Nanobody substitutions against an Nlp family transcriptional regulator

Target, from Magnetovibrionaceae: MAKQKDTHWWDVKAALGKKGISLSEVALRHGVSTAAIAKIKRVPNARLQSAIAEVLGAAPQDIWPSRYYVSSGRPVRPSTWLRKNNRTMRRAHVKKSEAA

Starting nanobody, numbered sequentially along the chain: EVQLVESGGGLVQTGGSLRLSCTASGSISLNYNMGWYRQVPGTQYELVAGIGFFGNLDYEDSVKGRFTISRDNAKNTLYLQMNSLKPEDTGMYYCAGRLSRSNRLSWGQGTQVTVSS

A model of the two together, with the target as the first chain:
Amino acid sequence: MAKQKDTHWWDVKAALGKKGISLSEVALRHGVSTAAIAKIKRVPNARLQSAIAEVLGAAPQDIWPSRYYVSSGRPVRPSTWLRKNNRTMRRAHVKKSEAA
Amino acid sequence: EVQLVESGGGLVQTGGSLRLSCTASGSISLNYNMGWYRQVPGTQYELVAGIGFFGNLDYEDSVKGRFTISRDNAKNTLYLQMNSLKPEDTGMYYCAGRLSRSNRLSWGQGTQVTVSS
């Protein structure tokens, strides 16, 4: 407990659309494939998250709160984040000490 | 430097209402996530209500239907309308949010809410 929910991916895409820019254009500007940037839906990527946030005029910490530490604002490592998300997605043991 | 200033706390009886206000000093040129947090002694801060960058709302289950978060962009102010208050709502309430493109949340000093039986 302690963080607002991440923005739904469809809302991120809609916001980009309102700015007149596609995920493909963001990908092109940053030298990555459209598939690579689309992976952000499921896998953290701080550089590409910042790229999207810049277009939207937002902080990436506000778009994806779960992907950043609250106190420092630094990105959670993708491996750490995936481990937590894999437990939730696989209905692994819920650790009572990690409830917030 | 932008600062958050809370007001509107106080002592109220069970069933009563309070409206908390949080005003940002200085200019806010971008919409950011803002929220109200409360601290019960001996516990961590918990999000009571949040309003996201896109206007999405988050509420703690225990306050749903009783509390309403809103924002007045013209007044640069975040509100928390608290109705049907219960003794368990007693605590220090903080406004928090990202007021610039910094990596850190900005926190207010807090306003005390005390709900008597």

All structures and binding effects described here come from computation rather than measurement.

What happens when the binder takes Tyr32 to Gln in CDR1 and Gly50 to Arg in CDR2? Tyr32 rests against target Asp62, while Gly50 grazes target Gln4.

Result: Predicted affinity falls, and the starting sequence remains the working design. No reliable binding pose emerges. Losing the ring or crowding the glycine site could each be responsible.

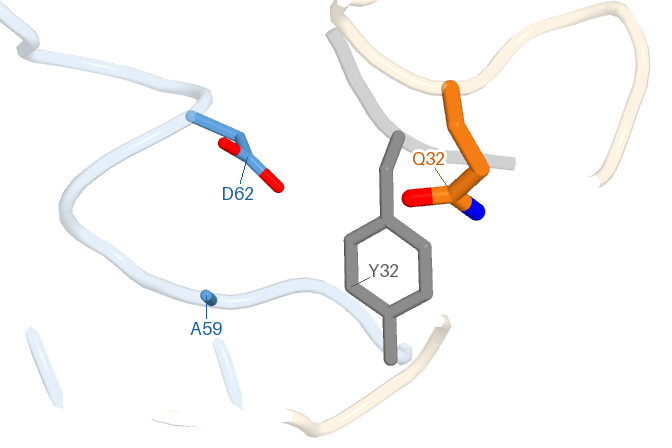
Tyr32 to Gln near target Ala59 and Asp62, with the old side chain gray, the new one orange and target residues blue. Here and below, any dashes link polar atoms that lie close in one sampled model; the discussion ignores those that don't recur across predictions.

How does the binder fare with Leu30 to Thr in CDR1 and Asn103 to Arg in CDR3? Leu30 has no lasting target contact, and Asn103 hydrogen-bonds to target Gln61.

Result: The pair comes out ahead in the prediction and is kept. Thr30 also lacks a lasting contact. Arg103 hydrogen-bonds to the backbone of target Ser72 and meets Gly73 and Arg74, despite the latter's like charge. Its longer reach may help, though neither substitution is tested alone.

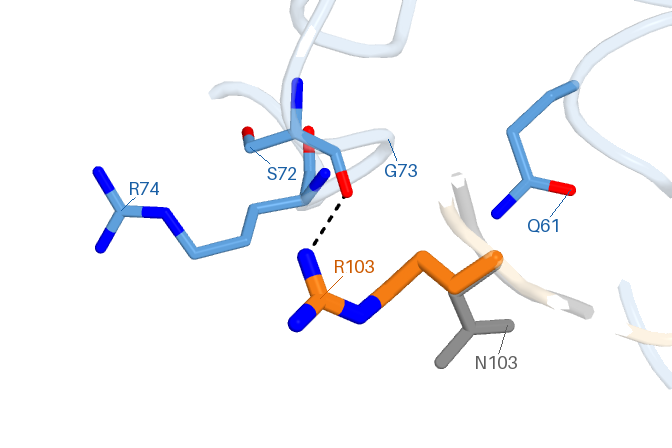
Asn103 to Arg with target Gln61, Ser72, Gly73 and Arg74.

What does Arg98 to His do in CDR3? The arginine lies against target Gln61 and forms a salt bridge with Asp62.

Result: Predicted affinity falls sharply, so Arg98 stays. The variant has no dependable pose. Histidine is shorter and mostly uncharged, so it probably cannot maintain the salt bridge.

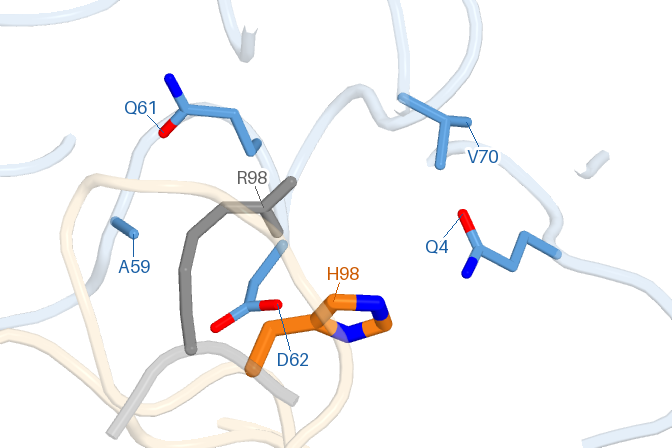
Arg98 to His near target Ala59, Gln61 and Asp62.

What follows from Asp58 to Glu in CDR2 with Arg104 to Leu in CDR3? Asp58 contacts target Gln4 and Lys5, hydrogen-bonding to the Lys5 backbone, and Arg104 only brushes target Ser71 and Ser72.

Result: The predicted effect is positive, and both join the working design. Glu58 preserves the aspartate's contacts, and Leu104 settles against Ser72, although binder Ile51 and Arg103 lose hydrogen bonds. A snugger fit or less positive charge near target Arg74 might help, but the credit cannot be divided.

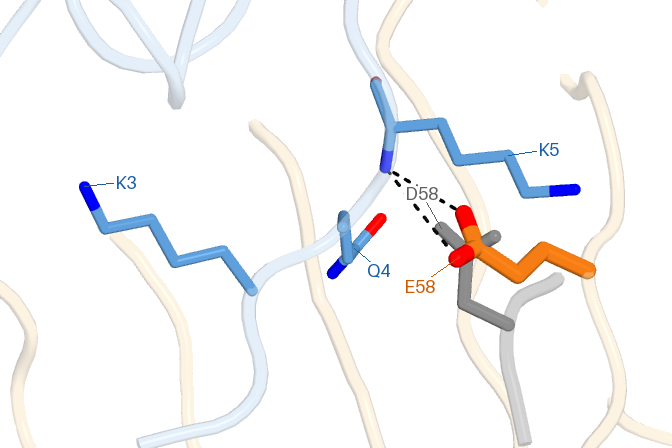
Asp58 to Glu beside target Lys3, Gln4 and Lys5.

How do Asn33 to Asp in CDR1 and Phe54 to Leu in CDR2 perform together? Asn33 touches target Gln4 and Asp62, with hydrogen bonds to Asp62 involving each residue's backbone. Phe54 lies against target Asp11 and Ala15.

Result: This design comes out far behind in the prediction, without a credible pose, and is dropped. Repulsion between Asp33 and target Asp62 is plausible, but the pair alone cannot show which substitution is at fault.

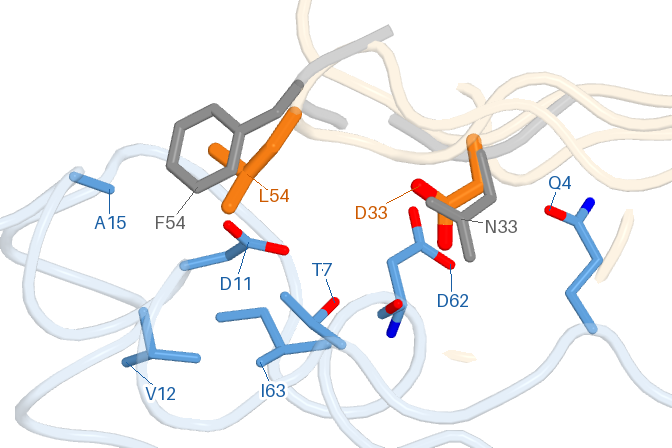
Asn33 to Asp and Phe54 to Leu near target Gln4, Asp11, Ala15 and Asp62.

What about Asn33 to Lys, which puts a positive charge in place of the amide that hydrogen-bonds to target Asp62?

Result: It is predicted to diminish binding greatly, and Asn33 is retained. No trustworthy pose is found. The site seems to depend on a compact hydrogen-bonding fit that an opposite charge cannot replace.

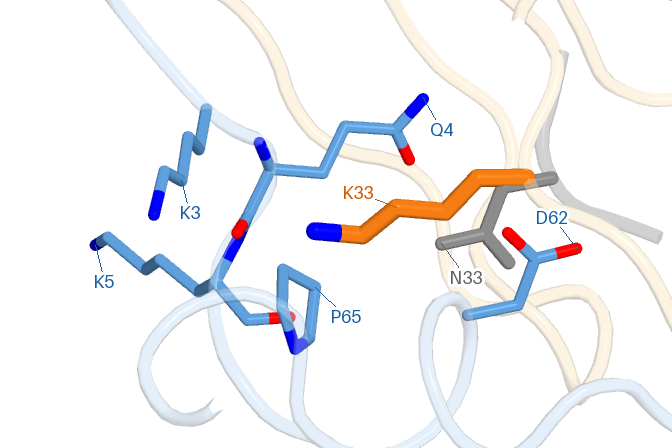
Asn33 to Lys near target Gln4, Lys5 and Asp62.

What is the effect of Phe54 to Arg, where the binder's ring meets target Asp11 and Ala15?

Result: Predicted affinity falls steeply, and the substitution is discarded. The complex cannot be modelled with confidence. Although arginine could in principle pair with Asp11, this helix surface may suit a nonpolar side chain better.

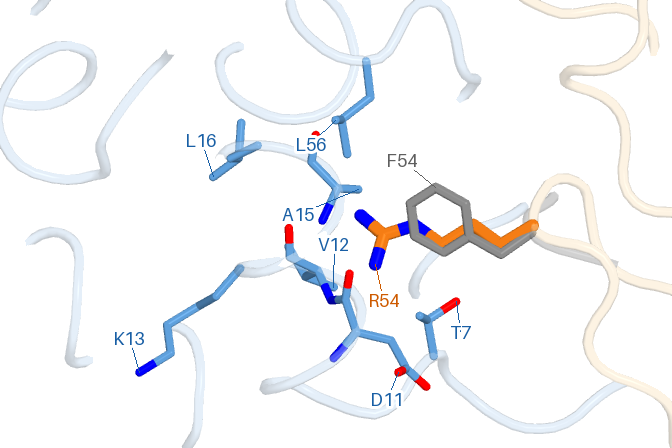
Phe54 to Arg near target Thr7, Asp11 and Ala15.

How does Phe54 to Leu fare alone, replacing that same ring beside target Asp11 and Ala15?

Result: Predicted affinity rises, and Leu54 enters the working design. It keeps the Asp11 contact but loses Ala15, while binder Phe53 gains contact with target Asp62. A smaller nonpolar residue may let the loop seat better. This also points to Asp33 as the problem in the earlier pair.

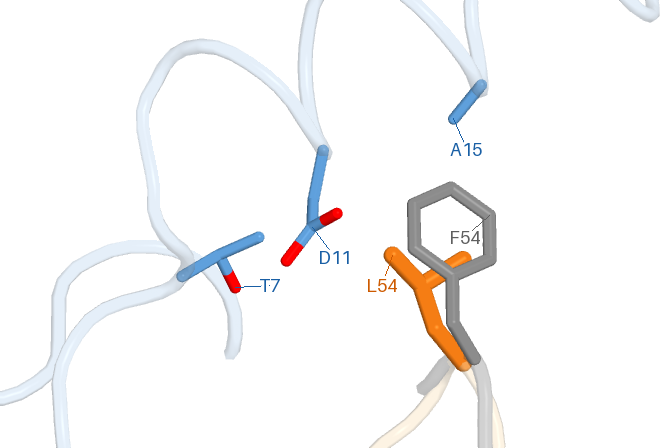
Phe54 to Leu with target Thr7, Asp11 and Ala15.

What comes of Gly52 to Asn in CDR2, where the glycine makes only glancing contact with target Gln4?

Result: The substitution is predicted to boost binding greatly and is carried forward. Asn52 merely skims target Gln4 and Thr7, and binder Asn33 loses its Gln4 contact, so the contacts do not explain the gain. Replacing a flexible glycine may steady the loop.

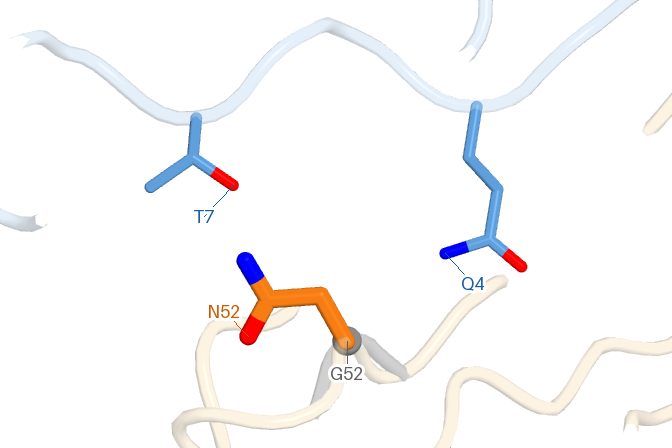
Gly52 to Asn near target Gln4 and Thr7.

What does Phe53 to Ile do? This CDR2 ring nestles among target Thr7, Ala58, Asp62 and Ile63.

Result: The design comes out behind in the prediction, so Phe53 stays. Ile53 holds on to Ala58 and Ile63 but loses Thr7 and Asp62, while binder Asn31 picks up target Gly57. The broad ring probably spans this patch better than a small branched chain.

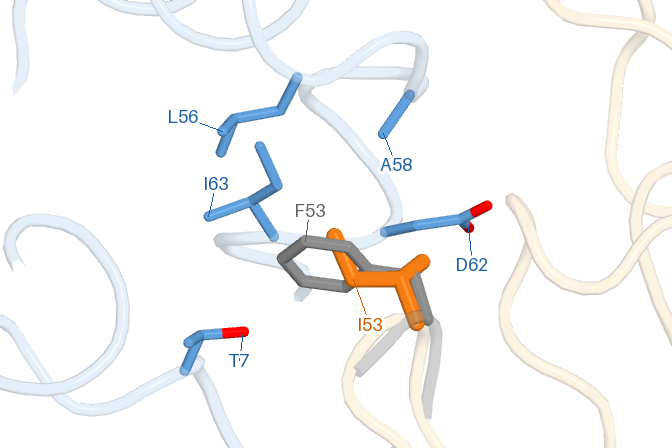
Phe53 to Ile among target Thr7, Ala58, Asp62 and Ile63.

How does the binder respond to Ile51 to Lys, at a CDR2 position in faint contact with target Gln4?

Result: The predicted effect is negative, and Ile51 is kept. Lys51 finds no stable partner on the target. Binder Tyr37 and Phe53 gain contacts, but Asn33 loses its hydrogen bonds to target Asp62. Isoleucine may support the loops from within, a role poorly suited to a charged residue.

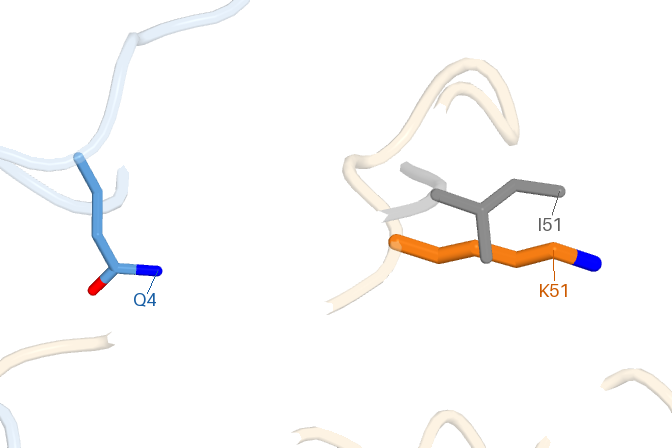
Ile51 to Lys near target Gln4.

What follows from Leu104 to Met in CDR3, where the leucine sits against target Ser72?

Result: Predicted affinity is essentially unchanged, and the working design keeps Leu104. Met104 also meets Ser72, while binder Arg101 loses target Ala58 and Ala59 and other contacts form elsewhere. Either nonpolar chain appears adequate here.

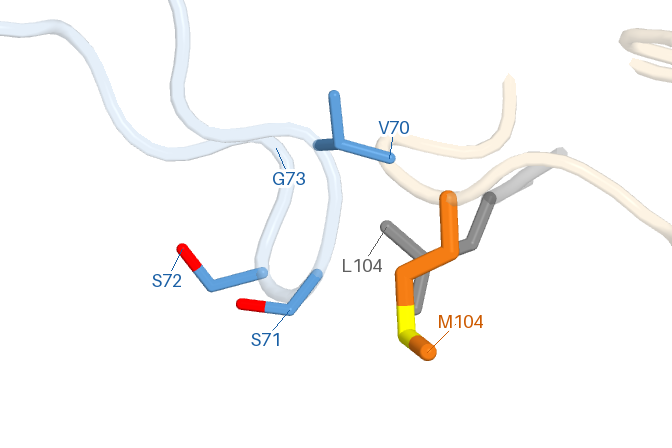
Leu104 to Met beside target Ser71, Ser72 and Gly73.

What happens with Leu54 to Asp, at the binder position that leans on target Asp11?

Result: It is predicted to diminish binding severely and is not adopted. Asp54 places a negative charge near Asp11, and binder Arg98 and Arg101 lose contacts, although Asn52 gains a hydrogen bond to target Gln4. Repulsion and the loss of nonpolar surface are the likely causes.

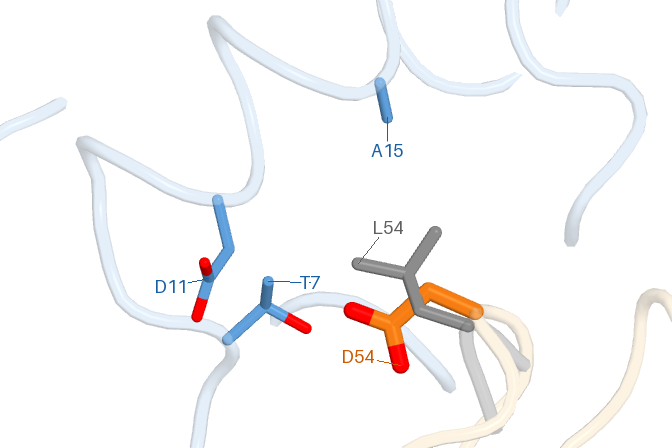
Leu54 to Asp with target Thr7, Asp11 and Ala15.

How does Asn33 to Asp perform by itself? In the working design, Asn33 still touches and hydrogen-bonds to target Asp62.

Result: The predicted effect is strongly negative, with no convincing pose, so Asn33 remains. Aspartate has nearly the same shape but lacks the amide's hydrogen-bond donor and brings a like charge to Asp62. Together with the lysine result, this suggests that the site needs a small neutral amide.

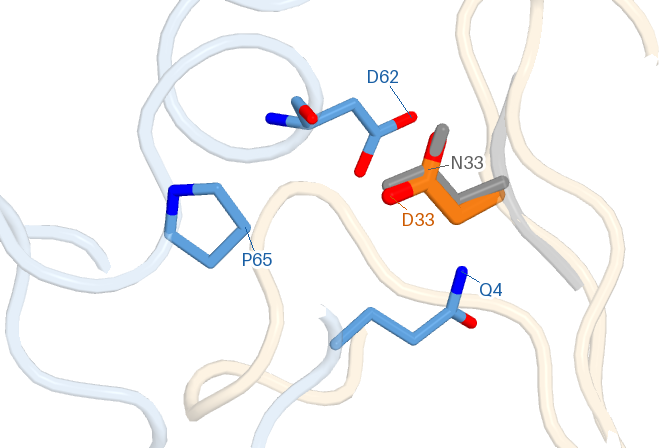
Asn33 to Asp near target Gln4, Asp62 and Pro65.

What do Glu58 to Trp and Arg98 to Asn do together? Binder Glu58 contacts target Gln4 and hydrogen-bonds to the Lys5 backbone. Arg98 touches target Ala59 and forms the Asp62 salt bridge.

Result: Predicted affinity falls a long way, leaving no reliable pose, and neither is kept. Losing the salt bridge would fit the histidine result, but the bulky tryptophan may also contribute.

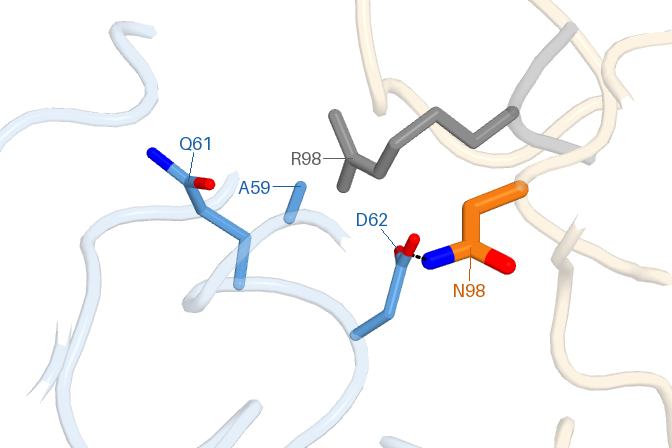
Arg98 to Asn near target Ala59, Gln61 and Asp62.

What is the effect of Arg101 to Tyr in CDR3, where the arginine stretches across target Glu54, Ala58 and Ala59?

Result: The design comes out about level in the prediction, and Arg101 stays. Tyr101 makes no persistent target contact, while binder Tyr32, Asn33 and Tyr45 gain contacts with target Ala59, Gln4 and Met1, respectively. The arginine's contacts appear dispensable or readily offset.

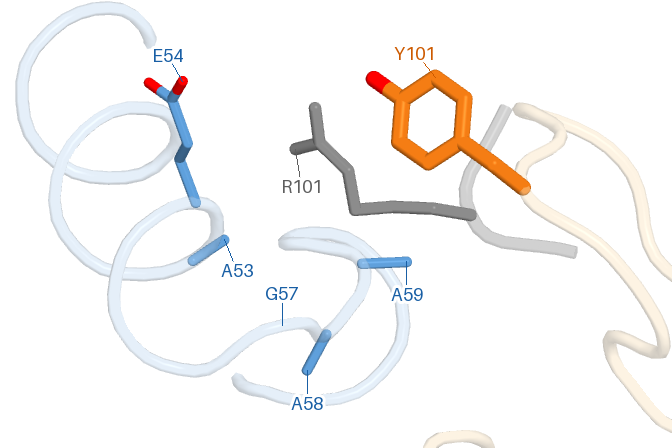
Arg101 to Tyr near target Glu54, Ala58 and Ala59.

The best design carries Leu30 to Thr, Gly52 to Asn, Phe54 to Leu, Asp58 to Glu, Asn103 to Arg and Arg104 to Leu. It comes out far ahead of the start in the prediction, with a confidently modelled interface.

Final sequence: EVQLVESGGGLVQTGGSLRLSCTASGSISTNYNMGWYRQVPGTQYELVAGINFLGNLEYEDSVKGRFTISRDNAKNTLYLQMNSLKPEDTGMYYCAGRLSRSRLLSWGQGTQVTVSS

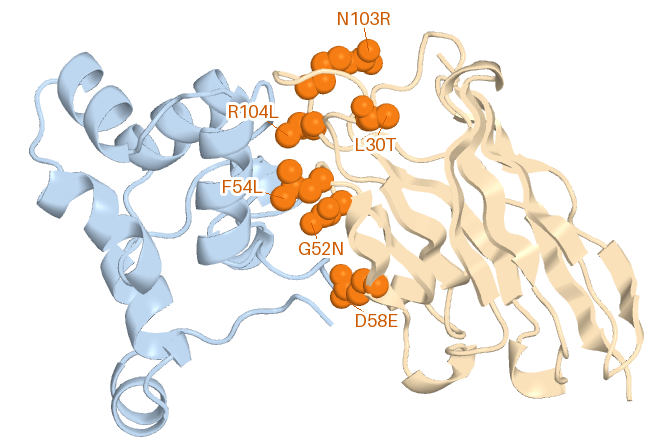
The final complex, with the target pale blue, the binder pale orange and the side chains that differ from the start as orange spheres.

The predictions favor a binder anchored on target Asp62, with a neutral Asn33 for hydrogen bonding and a long, positive Arg98 for the salt bridge. In CDR2 they favor nonpolar Ile51, asparagine over glycine at 52, an aromatic ring at 53 against target Thr7, Ala58, Asp62 and Ile63, and leucine at 54 beside target Asp11. Binder Glu58 holds the backbone of target Lys5, though its separate benefit is untested. Binder position 104 accepts leucine or methionine, and 101 tolerates tyrosine. The changes predicted to be worth avoiding are either charge at binder positions 33 and 54, lysine at 51, isoleucine at 53 and shorter replacements for Arg98.